Client: Two sequences are on the table. The target is a single-stranded DNA-binding protein from bacteria of the candidate phyla, possibly one domain of it; the binder is a 68-residue minibinder.

Target sequence: MFNVNRVTLLGNVTRDPEVRATKTGVAVSSIGFATNRAWRDTEGKLEREPEYHNLVCFGPLAEFAEKRVKKGAPLYVEGRLHTSRYETKKGAPASRTEILVDRFVLLSSRKKGAVEAAAAEEA
Starting binder: SIIDIDLDADIISDEELALIALALVEENGGKDKVLYFKIRLKNGYDIYFKVINEPGAIILDVSEEKRQ

Where does the binder sit?

Consultant: On a surface with three parts. A target helix offers Pro60, Leu61, Phe64 and Arg68. Target strands offer Leu10, Tyr76, Glu78 and the run from Asp102 to Leu107. A loop from Ser108 to Ala118 adds Arg110 and Lys112. The binder lays its first helix over Tyr76, Arg103 and Val105, and pairs its fourth strand, backbone to backbone, with the target strand around Phe104 and Leu106. Structures and outcomes here are all computed; none has been measured. Each step changes the running best, and every changed residue is the binder's.

Client: The first step combines Lys50 to Met and Glu54 to Ile on strand 3, Gly56 to Val in a loop, and Ser63 to Trp on strand 4. How does it fare?

Consultant: A predicted loss, so the starting design stays the running best. Before the change, Ser63 packs against the target's Lys111 and Val115, and its side chain hydrogen-bonds to the backbone of Gly113. Glu54 rests on Phe64, Gly56 pairs with Phe104 through its backbone, and Lys50 only grazes Val115. The model can't place the new version with confidence, so its contacts can't be read. Tryptophan's bulk may be hard to fit where serine sat, but four changes came together and none can be singled out.

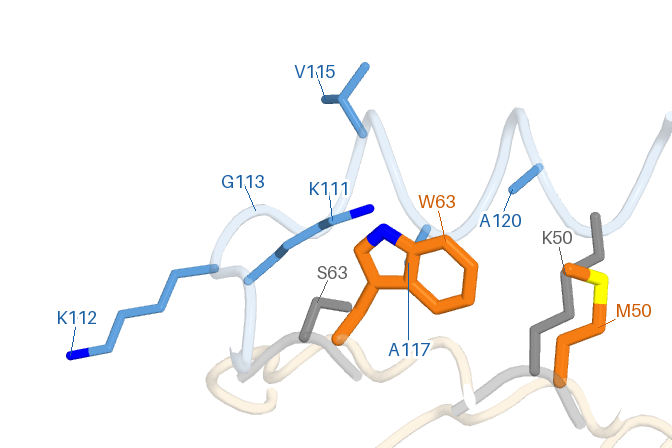
Ser63 to Trp and Lys50 to Met, old side chains gray and new ones orange, near the target's Lys111, Gly113 and Val115 in blue. Only one of the repeated predictions is pictured each time, with dashes for its possible hydrogen bonds; the text counts only contacts that most of the models share.

Client: Next, Ile2 to Leu near the start of the chain, Gly56 to Ala in the loop, and Glu64 to Phe on strand 4?

Consultant: Another predicted loss, and nothing is carried forward. Glu64 starts with a salt bridge to the target's Arg110 and backbone pairing with Lys111 and Gly113. Gly56 pairs with Phe104, and Ile2 lightly meets Ala120. The changed binder gets no trustworthy placement. One likely factor is that phenylalanine has no charge to offer Arg110, though the three changes aren't separated.

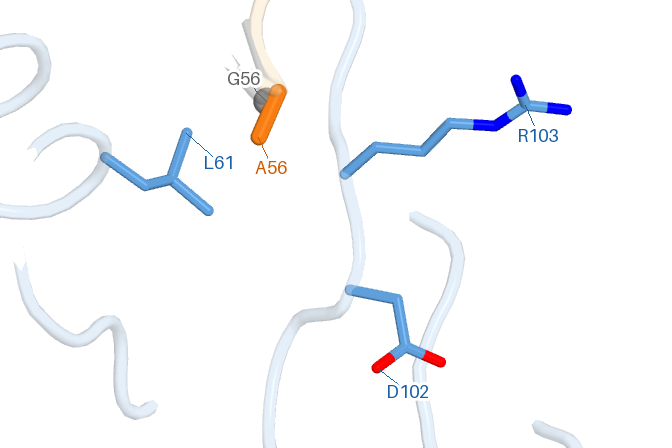
Gly56 to Ala, with the target's Leu61, Asp102 and Arg103.

Client: Then a single change in the middle of strand 4, Ile58 to Val?

Consultant: No predicted change, so the running best stays as it was. Both residues pair through their backbones with Phe104 and Leu106, and both side chains pack on Val105. Valine is slightly smaller but just as greasy, which probably explains why the swap is neutral.

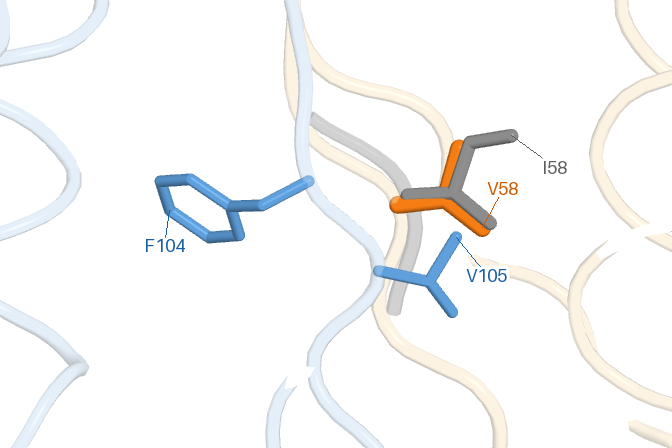
Ile58 to Val, with the target's Phe104 and Val105.

Client: And Glu54 to Ile on strand 3, this time alone?

Consultant: Predicted to be a tie; the running best keeps Glu54. Glutamate and isoleucine both rest against the target's Phe64. The contact seems to need some side-chain bulk more than it needs a charge.

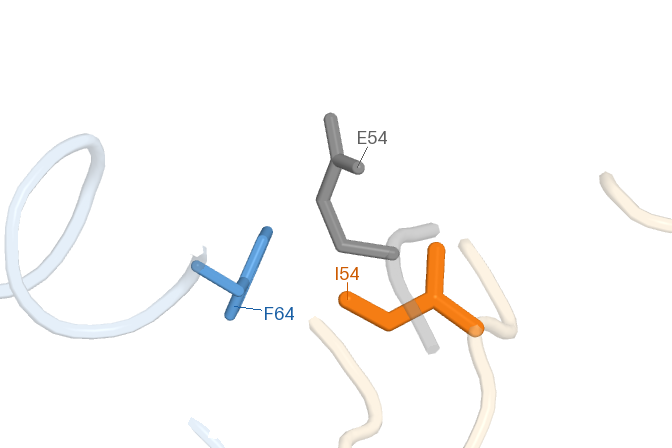
Glu54 to Ile, with the target's Phe64.

Client: What of Leu19 to Arg on the first helix?

Consultant: This brings a predicted gain, and Arg19 joins the running best. Leucine packs on the target's Tyr76, and arginine still does. Elsewhere, the hydrogen bond from Ile12's backbone to Arg110 disappears. Arginine's long chain can cover an aromatic ring while its charged end stays in water, a plausible reason for the gain, although the listed contacts show no new partner.

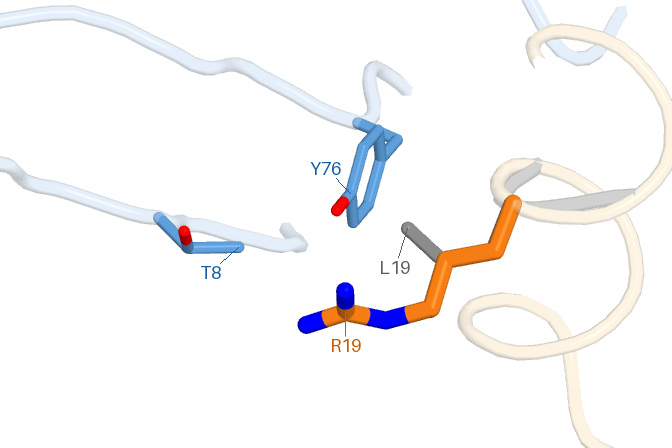
Leu19 to Arg, the old binder laid onto the new pose, with the target's Thr8 and Tyr76.

Client: With Arg19 in place, consider Ile11 to Leu in the loop before the helix, Arg19 to Phe on the helix, and Glu65 to Ser on strand 4.

Consultant: A large predicted loss, so Arg19 stays. Arg19 was packing on Tyr76, Glu65 was lightly touching Lys111, Lys112 and Gly113, and Ile11 had no lasting target contact. The model finds no reliable placement for the triple change. Serine removes a negative charge close to two lysines, which may hurt, but the contacts can't divide the blame.

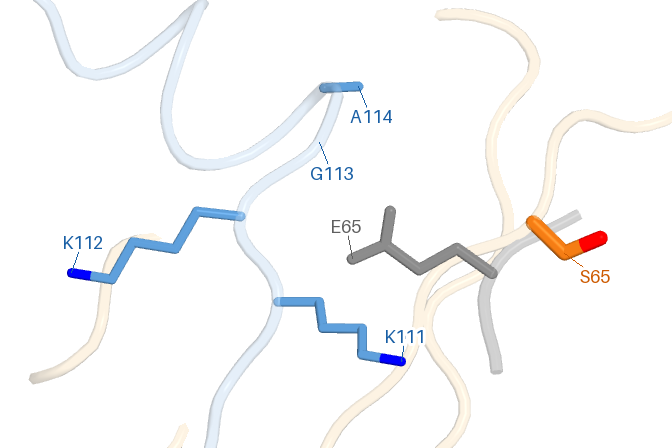
Glu65 to Ser, the variant laid onto the earlier design's pose, with the target's Lys111, Lys112, Gly113 and Ala114.

Client: The next step takes Tyr45 to Leu on strand 3, plus Ala57 to Glu, Ile58 to Met and Ile59 to Ala on strand 4.

Consultant: Again the predicted loss is large, and all four are dropped. Ala57 packs between the target's Phe64 and Phe104, Ile58 on Val105, and Ile59 on Phe64 and Leu106; Tyr45 touches nothing steadily. No dependable pose emerges afterwards. A charged glutamate beside two phenylalanines is a likely burden, though it isn't tested alone.

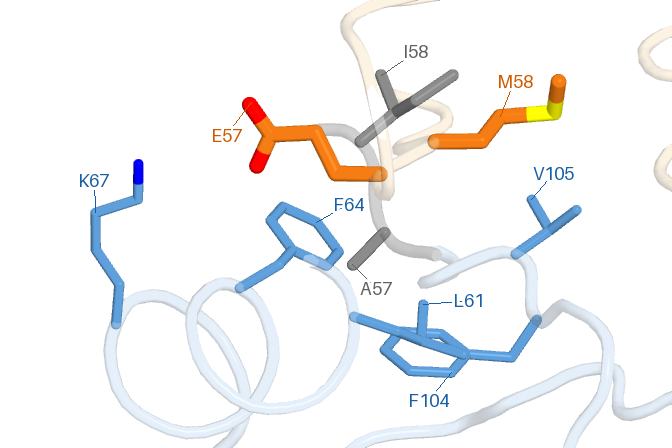
Ile58 to Met and Ala57 to Glu, with the target's Phe64, Phe104 and Val105.

Client: How about Ala18 to Leu on the helix, Tyr45 to Phe and Glu54 to Asp on strand 3, and Leu60 to Gln on strand 4?

Consultant: A large predicted loss; the running best is unchanged. Leu60 packs on the target's Val105 and Leu107 while its backbone pairs with Leu106 and Ser108. Ala18 sits against Tyr76 and Val105, and Glu54 against Phe64. The new version can't be placed with confidence. Polar glutamine is probably a poor match for the greasy side chains under Leu60, but the other three changes may share the cost.

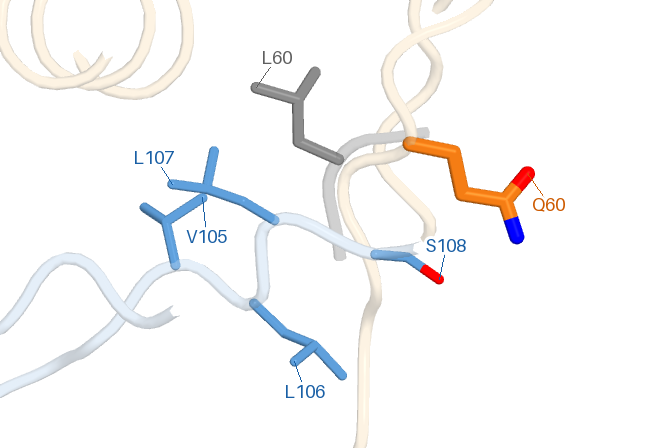
Leu60 to Gln, the variant laid onto the earlier design's pose, with the target's Val105, Leu106, Leu107 and Ser108.

Client: Now Arg19 to Tyr and Leu22 to Thr on the helix, with Ile59 to Asn and Asp61 to Ser on strand 4.

Consultant: The prediction is a large loss, and none of these is kept. Leu22 packs on the target's Tyr76, Arg103 and Val105, Arg19 on Tyr76, and Ile59 on Phe64 and Leu106, while Asp61 hydrogen-bonds to Ser108. The model loses confidence in the pose. Threonine is smaller and more polar than leucine, so it may fill the space at position 22 less well; the step doesn't isolate that.

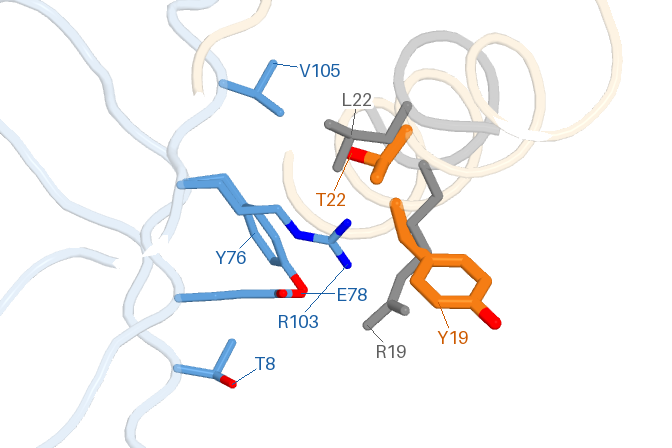
Leu22 to Thr and Arg19 to Tyr, with the target's Tyr76, Arg103 and Val105.

Client: A single change on strand 3, Lys50 to Asp?

Consultant: A predicted loss, so Lys50 remains. Neither lysine nor aspartate makes steady contact with the target here. The contacts don't explain the result; all that is certain is that a positive charge has become a negative one.

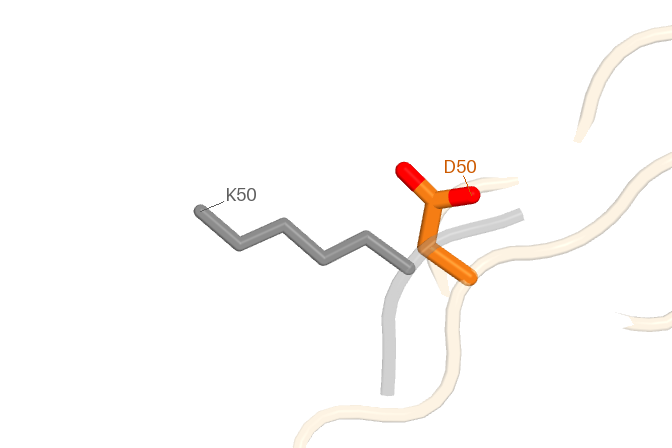
Lys50 to Asp, with no target residue close enough to be drawn.

Client: Then Ile11 to Tyr in the loop, Glu15 to Trp and Leu22 to Asn on the helix, and Glu54 to Ile on strand 3?

Consultant: A large predicted loss, and the running best stands. Glu15 and Leu22 both pack on the target's Tyr76, and Leu22 also reaches Arg103 and Val105. No confident arrangement survives. Polar asparagine probably suits Leu22's greasy contacts badly. Glu54 to Ile was neutral alone in the starting design, which makes it a weaker suspect, but the cause stays shared.

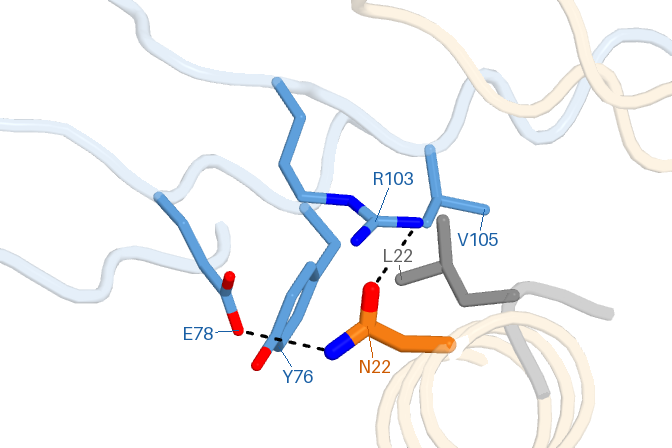
Leu22 to Asn, with the target's Tyr76, Glu78, Arg103 and Val105.

Client: The next combination is Leu22 to Ile on the helix, Gly56 to Asn in the loop, and Ile59 to Ser with Asp61 to Ile on strand 4.

Consultant: A predicted gain; all four enter the running best. Ile22 keeps Leu22's contacts with Tyr76, Arg103 and Val105. Asn56 keeps the backbone pairing with Phe104, packs on the target's Leu61, and adds a side-chain hydrogen bond to Asp102's backbone. Against that, Ser59 only brushes Phe64 and Leu106, Ile61 loses Asp61's hydrogen bond to Ser108, and Leu60 no longer packs on Val105. Asparagine can make a polar contact that glycine, lacking a side chain, cannot; that may help, but the gain belongs to the set.

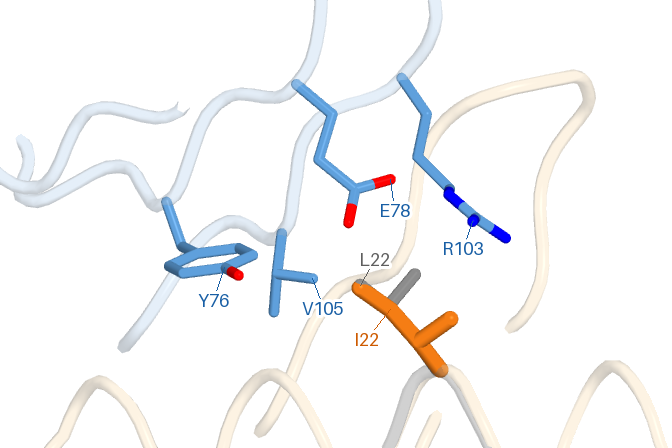
Leu22 to Ile, the old binder laid onto the new pose, with the target's Tyr76, Glu78, Arg103 and Val105.

Client: From there, Lys50 to Arg on strand 3, Asn56 back to Gly, and Ser59 to Ala?

Consultant: A predicted loss, so Asn56 and Ser59 stay. In the running best, Lys50 now packs on the target's Glu116 and forms a salt bridge with it; Arg50 holds no steady contact. Gly56 keeps its pairing with Phe104 but gives up Leu61 and the bond to Asp102. Ala59 does pack on Leu106, and the shifted pose restores Ile12 and Asp14 contacts with Arg110 and Leu60's packing on Val105. Those additions evidently don't make up the difference. The lost side-chain contacts at 50 and 56 are plausible causes, not separable ones.

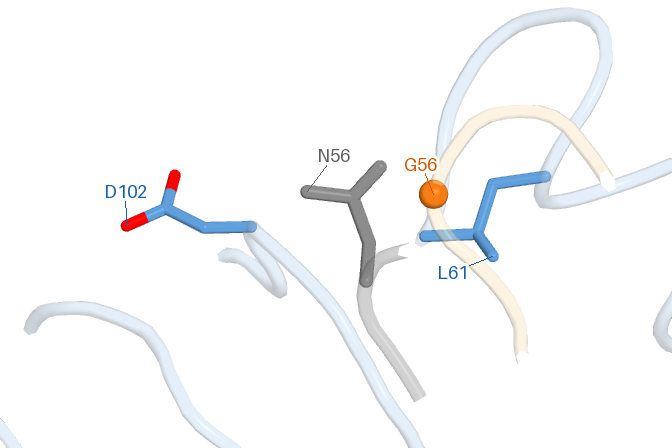
Asn56 to Gly, with the target's Leu61 and Asp102.

Client: What about Glu26 to Asp on the helix, with Val62 to Lys and Glu64 to Thr on strand 4?

Consultant: No predicted change, and the running best is retained. Asp26 preserves the salt bridge to the target's Arg103, as its matching charge would suggest. Lys62 trades packing on Arg110 for packing on Ser109 and backbone pairing with Ser108 and Arg110. Glu64 was only lightly touching Lys111 and Ala114 by this stage, and Thr64 makes no steady contact.

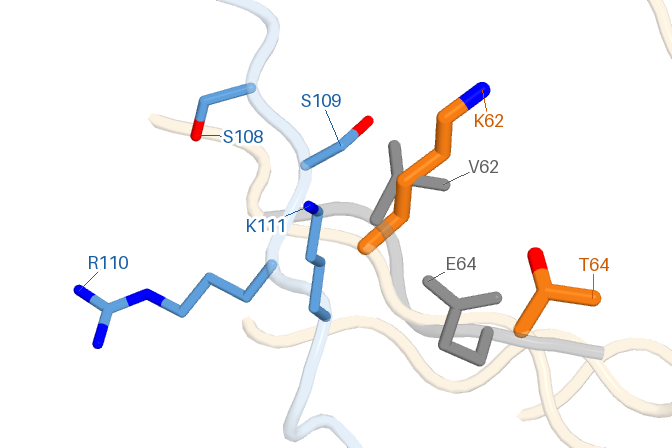
Val62 to Lys and Glu64 to Thr, with the target's Ser108, Ser109, Arg110 and Lys111.

Client: And Asp14 to Ser on the helix, Leu60 to Phe and Val62 to Glu on strand 4?

Consultant: A large predicted loss; none is adopted. Asp14 packs on the target's Leu10 and Leu107, Leu60 packs on Leu107 with its backbone bonded to Leu106 and Ser108, and Val62 packs on Arg110. The model can't settle the new pose. Phenylalanine is greasy but larger than leucine, so fit may be the trouble at 60, with the other two changes equally untested.

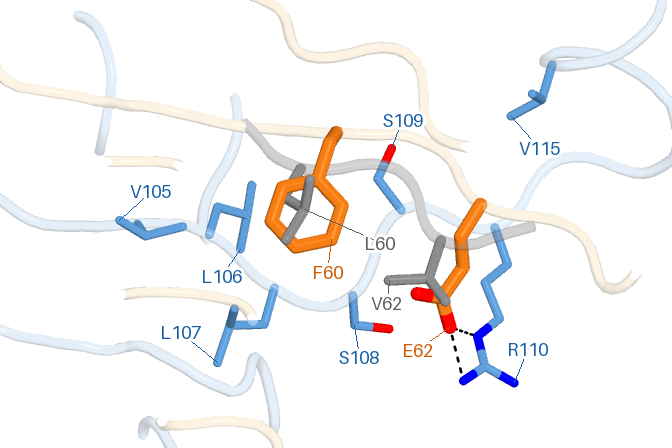
Leu60 to Phe and Val62 to Glu, with the target's Leu107, Ser108, Ser109 and Arg110.

Client: Next, Ile11 to Lys in the loop before the helix, Asp14 to Glu on the helix, and Pro55 to Asp in the loop before strand 4.

Consultant: A predicted gain, and all three are carried forward. Ile11 had no steady partner; Lys11 packs on the target's Ala114 and Glu116. Glu14 keeps Leu107, swaps Leu10 for Ala117, and gains a side-chain hydrogen bond to Ala118's backbone. Asp55 still packs on Pro60. The pose shifts: Glu26 and Asn56 now pack on Arg103, while Asn56 gives up Leu61 and its bond to Asp102. Lysine's positive charge beside Glu116 is a reasonable part of the explanation, but the three changes share the credit.

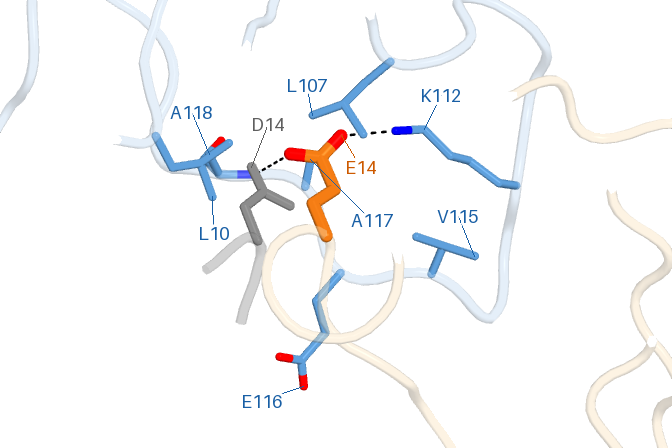
Asp14 to Glu, with the target's Leu10, Leu107, Glu116, Ala117 and Ala118.

Client: And Gly30 to Glu, in the loop after the first helix?

Consultant: A large predicted loss, so Gly30 stays. Neither residue touches the target steadily. The pose shifts, with Tyr36 gaining Ala118 and Ala119 and Tyr48 gaining Glu116, while Glu26 stops packing on Arg103. Those contacts don't account for so large a drop.

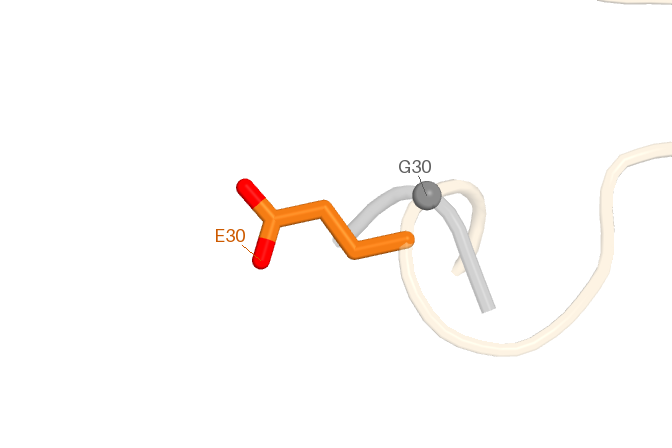
Gly30 to Glu, the old binder laid onto the new pose, with no target residue close enough to be drawn.

Client: Which design is best overall?

Consultant: The one carrying Lys11, Glu14, Arg19, Ile22, Asp55, Asn56, Ser59 and Ile61. It shows a large predicted gain over the start, with a confidently modelled interface.

Final binder: SIIDIDLDADKISEEELARIAIALVEENGGKDKVLYFKIRLKNGYDIYFKVINEDNAISLIVSEEKRQ

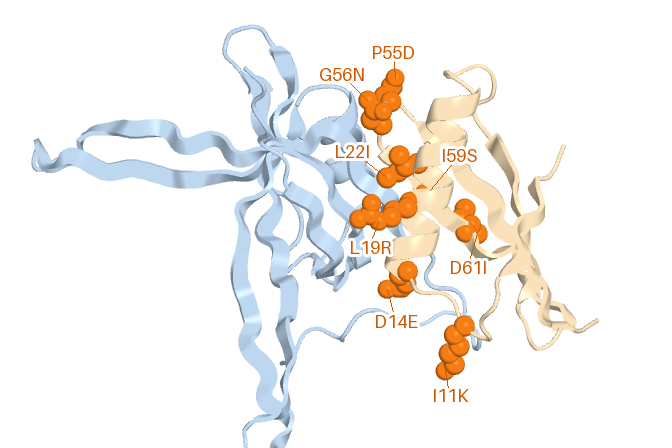
The whole final complex, target pale blue and binder pale orange, with the side chains that differ from the start as orange spheres.

Client: What does this target want from a binder?

Consultant: The predictions favor a helix and a strand working together. On the helix, position 22 wants a greasy, branched side chain against Tyr76, Arg103 and Val105: leucine and isoleucine both serve, while threonine and asparagine appear only in losing combinations. Position 19 favors arginine over leucine beside Tyr76, the clearest single-change gain. Position 26 wants a negative charge for Arg103, and aspartate seems as good as glutamate.

On strand 4, the backbone pairing with Phe104, Leu106 and Ser108 is the part to protect. Position 58 accepts isoleucine or valine over Val105. Leucine is the safe choice at 60, and small alanine at 57, between Phe64 and Phe104. Position 59 is less demanding, since serine sits within a winning set.

In the loops, asparagine at 56 and lysine at 11, near Glu116, both arrive with gains, and glutamate at 14 can reach the backbone of Ala118. Their separate contributions remain unknown.

The predictions advise against aspartate at 50 and glutamate at 30, both losses when tried alone. They also give reason for caution about charge at 57 or a polar side chain at 60, though those warnings come from combined changes.